# Designing a minibinder against a DUF4143 domain-containing protein

The target is a DUF4143 domain-containing protein from Bacillota.

Target sequence: MITERILEEVRGRMLEDIVLLETTRALSKRYRVFKLAFRIGEFDMVIYDKDTDTCAAYEIKHSSEYAREQARHLMDEEKLALTSNRYGTLIGRYVLYLGEDMDTENGIAYRNAEQFLKNLPEITLVSGLEETVSEDENPRRSGGRRTDYYFDSL

Starting binder: VDDFFRFLRFLLKRRRRRREDDDENEYLKRLIERLRRLVEEILSDPSVSEEELEELFEEFSRFFKRLRERLRR

The predicted pose of the binder on its target:
């Protein structure tokens, strides 16, 4: 059904945007958090630690039924190499979704998005500083402008 | 219950409770439940019109803007 697919895409886009927003709020003082665009495709979120020169890549999906498809993106050797060349050693590859945590033989870890967010530092406990930092974290994303038109169109 | 709407309710519970936010939180919870019902209705009815789908997407868009504003506080 075309309706089911469209509603799944809308929900998926909302989940991606929310997770990126919440992760940036929690981690931006120490880490760089961003969507990484390639010529073809993207990683939904990358967390880069410039102090250790390491990073982790994330795909974000609302449904466990499509989790296997998301794992394929995290096995794209060209994208992994481009990422590690620019953002240091890639120490983790994750799928954030709404199912239970599990590990795979190919090294991709599936993690529940609620548990992921619960384990982030609570940003409201340091309220004065977080509001001024979050906007400065986006200089590299100027060429990969976020598009909200998906939610405004069918 | 759809895991996505459960996740949205989790986001509201995750925020620090403030009395001045209680009315907005309750309004957003009501909208989440309304959206959940509309999605279920549309997915269960193959004869849903394009007008009904457009109305749903407009409601999602308005809800999402309000949710983002609430989460930023």
């Amino acid at each position: 059904m075309i309706t089911e697919r469209i509603l799944e895409e809308v929900r998926g886009r909302m989940l991606e945007d929310i997770v990126l927003l919440e992760t940036t709020r929690a981690l931006s003082k120490r880490y760089r958090v961003f969507k990484l665009a390639f010529r073809i495709g993207e990683f939904d979120m990358v967390i880069y630690d410039k102090d250790t020169d390491t990073c982790a890549a994330y795909e974000i999906k609302h449904s466990s039924e499509y989790a296997r498809e998301q794992a394929r993106h995290l096995m794209d050797e060209e994208k992994l190499a481009l990422t590690s060349n620019r953002y240091g050693t890639l120490i983790g590859r994750y799928v954030l979704y709404l199912g239970e945590d599990m590990d795979t033989e190919n090294g991709i870890a599936y993690r529940n998005a609620e548990q992921f967010l619960k384990n982030l530092p609570e940003i409201t406990l340091v309220s004065g500083l977080e509001e001024t930092v979050s906007e400065d974290e986006n200089p590299r994303r100027s060429g990969g402008r976020r598009t909200d038109y998906y939610f405004d169109s069918l | 219950v759809d895991d996505f709407f459960r996740f949205l309710r989790f986001l509201l519970k995750r925020r620090r409770r403030r009395r001045e936010d209680d009315d907005e939180n309750e309004y957003l919870k009501r909208l989440i439940e309304r959206l959940r019902r509309l999605v279920e209705e549309i997915l269960s009815d193959p004869s849903v019109s394009e007008e009904e789908l457009e109305e749903l997407f407009e409601e999602f868009s308005r809800f999402f803007k309000r949710l983002r504003e609430r989460l930023r506080r």

Every structure and binding outcome here is predicted from models of the complex, and none is measured.

## The surface around target Met14 and Ile18

What happens when the starting binder receives D3I/F10Y/F64H? The modelled interface deteriorates sharply, and the start remains the incumbent, the best design so far. In binder helix 1, Asp3 lies against target Leu98, and Phe10 against target Glu114, Leu117 and Lys118. In helix 3, Phe64 covers target Met14, Asp17 and Ile18. More polar rings may suit these partly greasy patches poorly, but the variant cannot be placed reliably, so its contacts are unknown.

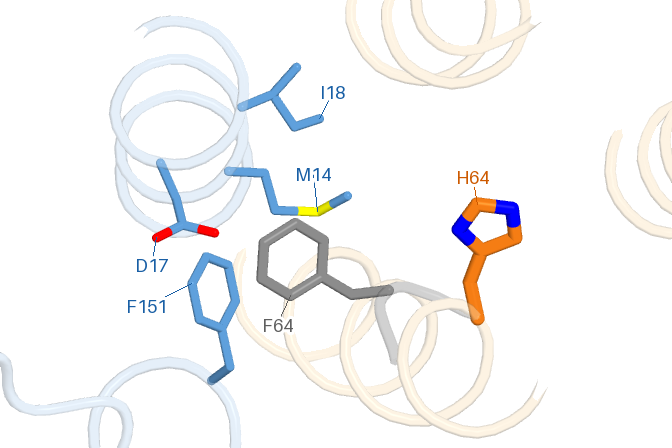
F64H laid onto the earlier pose near target Met14, Asp17 and Ile18, with the old side chain gray, the new one orange and target residues blue. These views use one predicted model apiece and draw its polar contacts as dashes; the text counts only contacts that most of the models share.

How does L11P/R16Q fare? Its predicted effect is strongly negative, with no dependable binding arrangement. Binder Leu11 rests on target Ile18, whereas binder Arg16 has no steady partner. Proline lacks the backbone hydrogen that a helix uses for bonding, so distortion of helix 1 is a plausible cause.

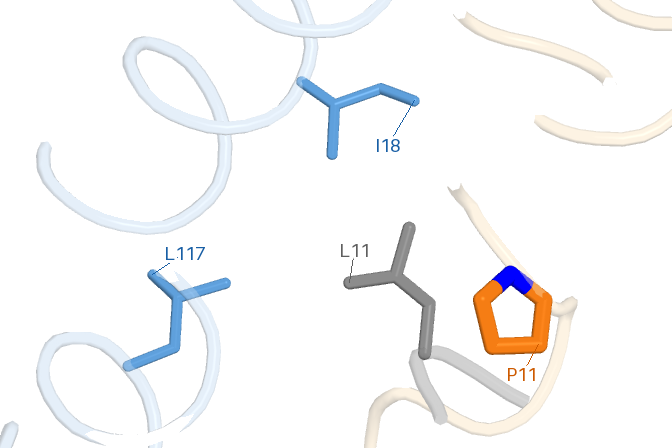
L11P laid onto the earlier pose beside target Ile18 and Leu117.

And F60H/F64S, both in helix 3? The pair is expected to hurt badly. These binder phenylalanines together cover target Val10, Met14, Asp17 and Ile18. Histidine is more polar and serine much smaller, so lost hydrophobic coverage may explain why the variant finds no clear seat.

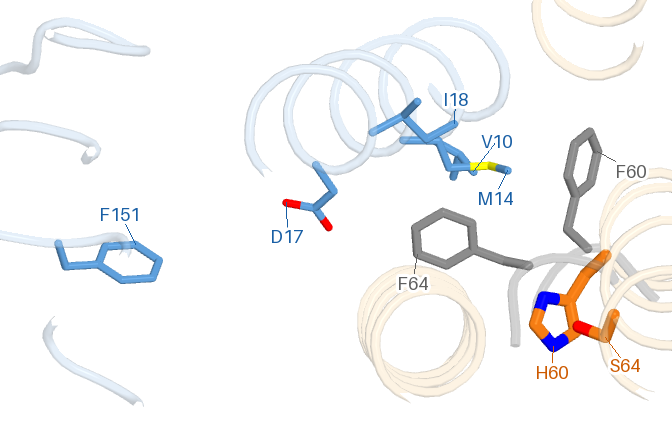
F60H/F64S with target Val10, Met14, Asp17 and Ile18.

What should we expect from F4Q/F10K/R72D? The modelled interaction gets much weaker, and the binder's position becomes uncertain. Binder Phe4 ordinarily leans on target Arg11 and Met14, while binder Arg72 makes a backbone hydrogen bond to target Arg25. Trading the rings of Phe4 and Phe10 for flexible polar chains probably costs packing, although the charge reversal could also matter.

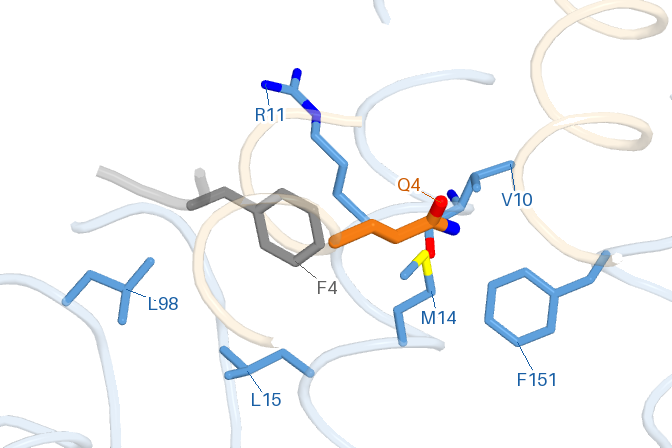
F4Q laid onto the earlier pose near target Arg11, Met14 and Leu98.

Does D2W/R6L/R68N help or hurt? It is expected to hurt greatly, leaving no trustworthy pose. In the incumbent, binder Asp2 has no steady contact, Arg6 grazes target Glu114, and Arg68 forms a salt bridge with target Asp17. Asparagine cannot keep that charge pairing, but the new hydrophobic groups at the edge of the interface could equally be responsible.

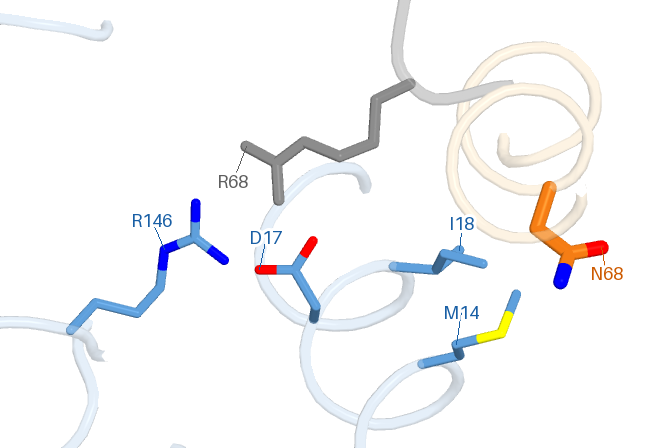
R68N laid onto the earlier pose near target Met14, Asp17 and Ile18.

Where does L11M/R72K lead? The modelled interface deteriorates severely, and no reliable placement emerges. Both replacements preserve their chemical class, and the old contacts, with target Ile18 and Arg25 respectively, do not explain so large a loss.

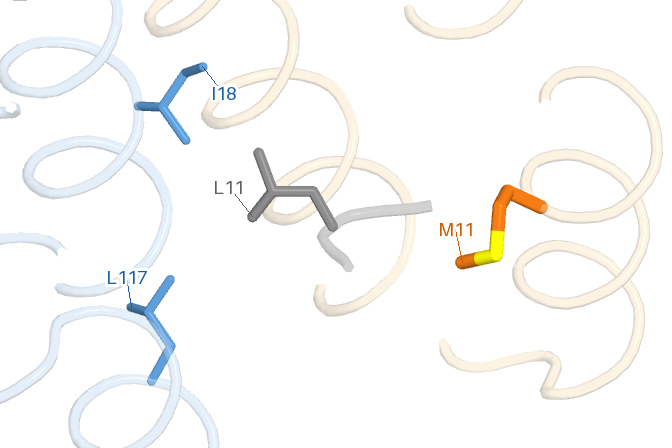
L11M laid onto the earlier pose beside target Ile18 and Leu117.

## Helix 1 and target Glu22

What about L11I/R15Y? The modelled interaction gets stronger, and this variant becomes the incumbent. Binder Ile11 keeps the contact with target Ile18. Binder Arg15 pairs with target Glu22 but sits near the like charge of target Arg25; its successor, Tyr15, lies against Glu22 and hydrogen bonds to it. A neutral ring may suit that mixed-charge spot, though neither replacement is tested alone.

The pose also shifts. Binder Leu8 reaches target Met14, and binder Arg18 gains a salt bridge to Glu22 while itself approaching Arg25. Binder Arg14, Leu43 and Leu56 lose their packing against target Leu117, Glu4 and Leu7, respectively.

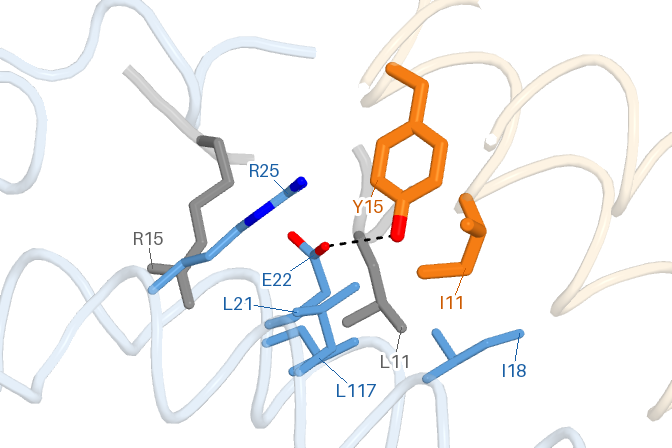
L11I/R15Y near target Ile18, Glu22 and Arg25, with the old binder laid onto the new pose.

How does this incumbent respond to Y15Q/R18K? The predicted effect is heavily negative, with no settled pose. Glutamine can hydrogen bond but lacks the ring that binder Tyr15 lays against target Glu22. In the adjoining binder loop, lysine keeps the charge of Arg18 without its broad, flat tip. Shape may therefore matter around target Glu22 and Arg25.

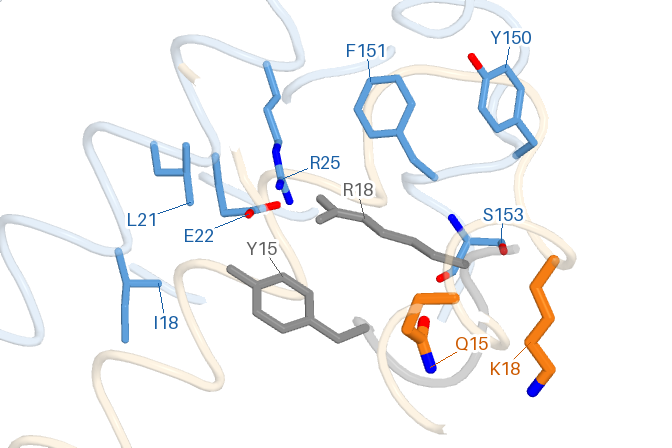
Y15Q/R18K laid onto the earlier pose near target Leu21, Glu22 and Arg25.

## Helix 3 along the target's helical face

Which way does F60N/F64W move the design? The modelled interaction becomes far weaker, and its geometry is unresolved. In the shifted pose, binder Phe60 covers target Met14, Asp17 and Ile18, while binder Phe64 meets target Asp17, Ile18 and Leu21. Asparagine may leave a gap, tryptophan may crowd its neighbours, or both.

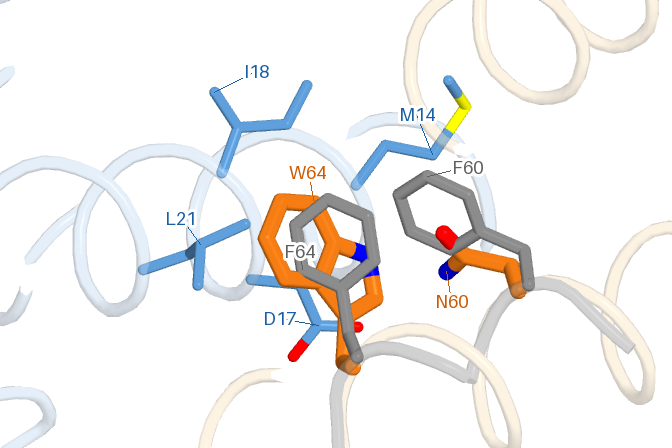
F60N/F64W laid onto the earlier pose with target Met14, Asp17, Ile18 and Leu21.

What follows from L8H/E50Q? The modelled interface deteriorates greatly, with no credible placement. Binder Leu8 in helix 1 touches target Met14, and binder Glu50 in helix 3 touches target Ile2. A polar histidine may be a poor partner for methionine, although the lost charge at position 50 cannot be excluded.

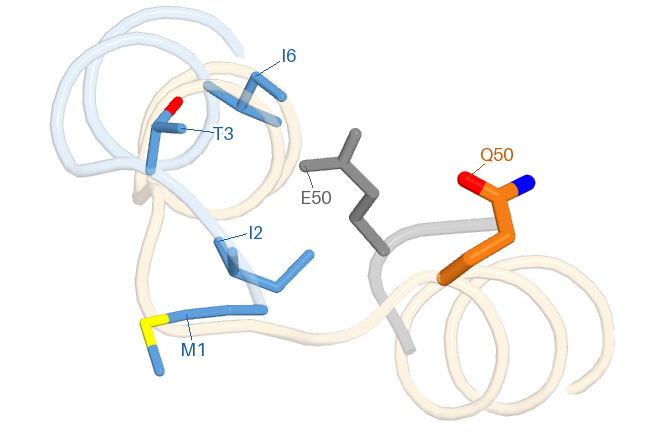
E50Q laid onto the earlier pose near target Ile2, Thr3 and Ile6.

Is R14A/F60Y a gain or a loss? It is expected to hurt substantially, and the pose becomes doubtful. Binder Arg14 forms a salt bridge with target Glu22 and a hydrogen bond to the backbone of target Leu117; alanine's side chain can do neither. Tyrosine also brings a hydroxyl near target Met14 and Ile18, where it could be buried without a partner.

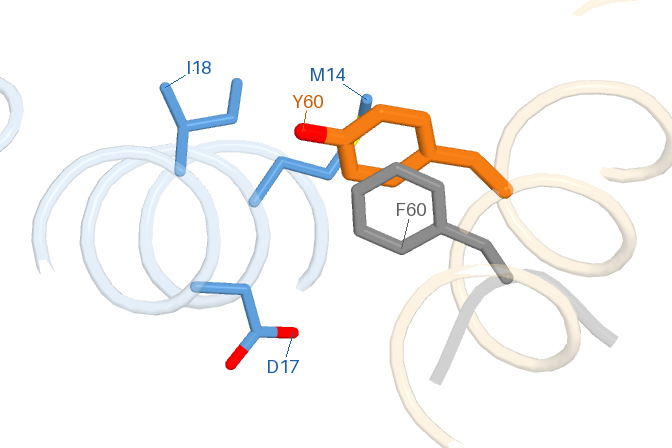
F60Y with target Met14, Asp17 and Ile18.

## The patch around target Leu98 and Leu117

What does D3E/F10G/P46D do? Its predicted effect is large and negative, leaving the binder without a clear position. Binder Asp3 contacts target Leu98, and Pro46, in a binder loop, only brushes target Met1. Glycine removes the Phe10 ring from target Glu114, Leu117 and Lys118 and tends to loosen helices, making it a likely contributor.

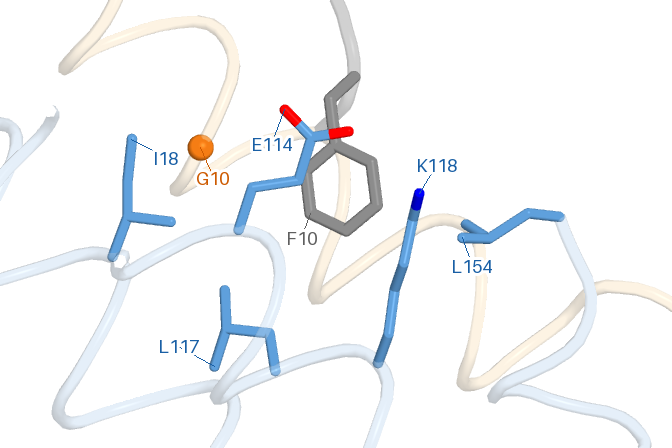
F10G laid onto the earlier pose near target Glu114, Leu117 and Lys118.

And if the replacements are R6K/F10N/R17K? The modelled interaction weakens drastically, with no dependable pose. Binder Arg6 only skims target Glu114, binder Arg17 has no stable contact, and lysine preserves both charges. Suspicion falls on the small, polar Asn10, which probably cannot cover target Leu117 as phenylalanine does.

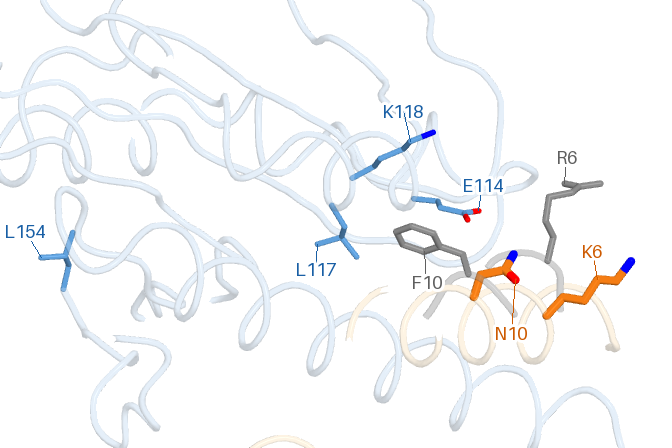
R6K/F10N with target Glu114, Leu117 and Lys118.

## Contacts across the three binder helices

What comes of V1M/V39L? The predicted effect is positive, and both replacements join the incumbent. At the binder's tip, Met1 settles against target Arg11, which valine only grazes. In helix 2, Val39 rests on target Leu7, whereas Leu39 lightly brushes target Leu7, Val10, Arg11 and Met14. Elsewhere, binder Phe4 gains target Leu98, and binder Arg6 forms a salt bridge with target Glu114. The longer side chains may adjust how the binder sits, but their contributions cannot be separated.

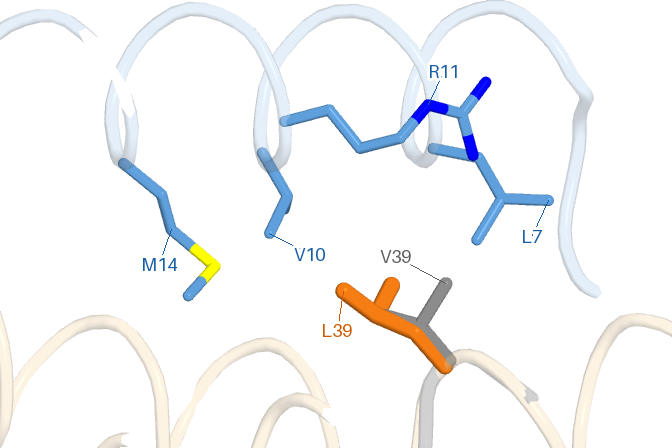
V39L with target Leu7, Val10, Arg11 and Met14.

How does F7M/P46I/F64I compare? The modelled interface deteriorates steeply, and the variant cannot be positioned with confidence. Binder Phe7 nestles among target Leu15, Ile18, Leu98, Ala113, Glu114 and Leu117. Binder Phe64 covers target Asp17, Ile18 and Leu21, while binder Pro46 is peripheral. Methionine and isoleucine are still hydrophobic, which suggests that the size and flatness of the rings matter too.

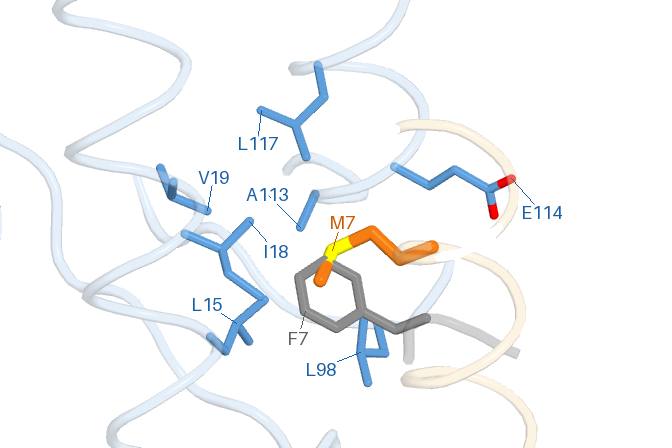
F7M among target Leu15, Ile18, Leu98, Ala113, Glu114 and Leu117.

What would you predict for D3E/S61H/R68L? The modelled interface improves, giving a new incumbent. Binder Glu3 keeps the contact with target Leu98. In helix 3, His61 hydrogen bonds to target Asp17, which serine hardly reaches. Binder Arg68 by now lies against target Leu20 and Leu21, without its original salt bridge; Leu68 keeps those neighbours and adds target Thr24.

Binder Glu58 also gains a salt bridge with target Arg13, and binder Arg72 meets target Phe34, although binder Phe64 leaves target Ile18. Longer reach at 61 and a better hydrophobic match at 68 are plausible reasons, neither isolated. Since D3E also appears alongside F10G, it seems an unlikely sole cause of that earlier loss.

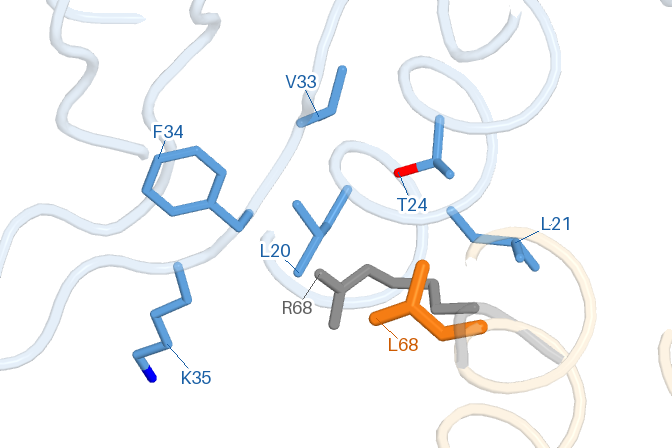
R68L with target Leu20, Leu21, Thr24 and Phe34.

## The edges of the interface

What is the effect of P46M/S47M? It is expected to hurt severely, with no reliable pose. Neither binder loop residue touches the target steadily in the incumbent, so contacts do not explain the result. Proline and serine might help shape the turn between helices 2 and 3.

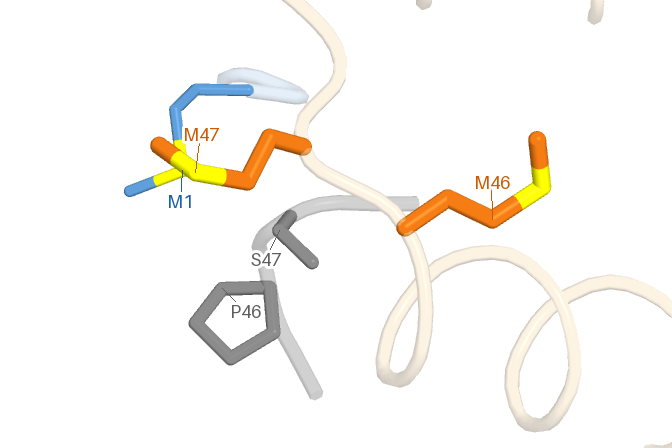
P46M/S47M laid onto the earlier pose near target Met1.

How does E50A/R72E turn out? The modelled interaction gets much weaker, and the placement is uncertain. At one end of helix 3, binder Glu50 now rests against target Ile6. At the other, binder Arg72 lies on target Phe34 and hydrogen bonds to the backbone of target Val33. Alanine has little reach, and glutamate reverses arginine's charge and lacks its hydrogen bond donors, so either end may lose its hold.

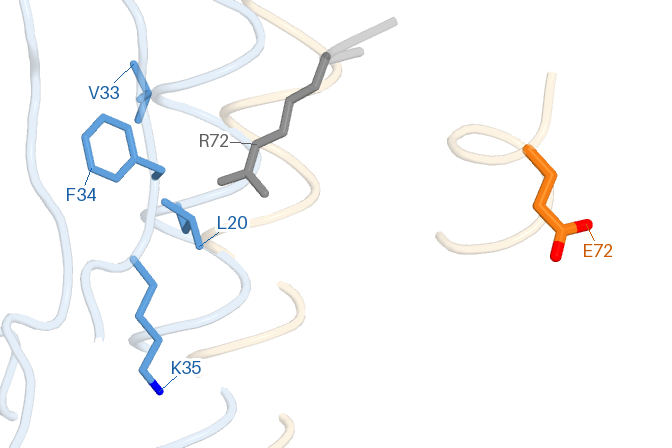
R72E laid onto the earlier pose near target Val33, Phe34 and Lys35.

## The whole interface

The best design is the incumbent carrying V1M/D3E/L11I/R15Y/V39L/S61H/R68L. Its modelled interaction is far stronger than that of the start, and its interface is predicted with confidence.

Final binder: MDEFFRFLRFILKRYRRRREDDDENEYLKRLIERLRRLLEEILSDPSVSEEELEELFEEFHRFFKRLLERLRR

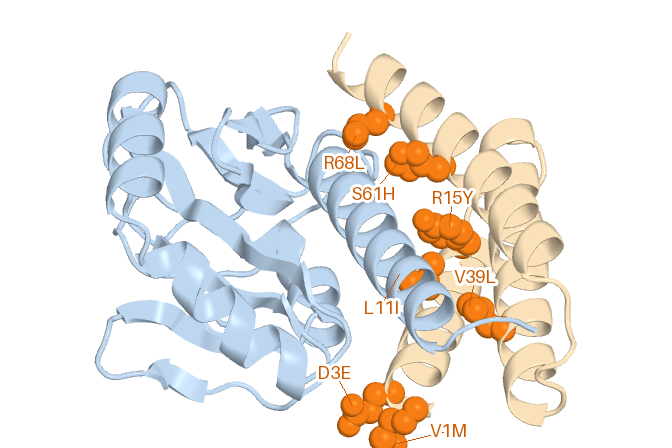
The final complex, with the target pale blue, the binder pale orange and side chains that differ from the start as orange spheres.

What, then, does this target want? The predictions favor a broad hydrophobic face built around phenylalanines. Binder Phe4, Phe7 and Phe10 cover the surface from target Met14 to Leu98 and Leu117, while binder Phe57, Phe60 and Phe64 follow the target helix from Val10 to Leu21. Aliphatic side chains fill in beside them: binder Leu8 on target Met14, Ile11 on target Ile18, and Leu68 on target Leu20, Leu21 and Thr24.

Around that face, the predictions favor matched polar partners. Binder Arg14, Tyr15 and Arg18 engage target Glu22, His61 meets target Asp17, Arg6 pairs with target Glu114, Glu58 pairs with target Arg13, and Arg72 reaches the target strand at Val33 and Phe34.

They disfavor variants that replace the tested phenylalanines, even with other rings, put proline or glycine in helix 1, or place methionines at binder loop positions 46 and 47. Because every trial changes several residues, these predicted preferences apply more securely to the combinations than to any single replacement.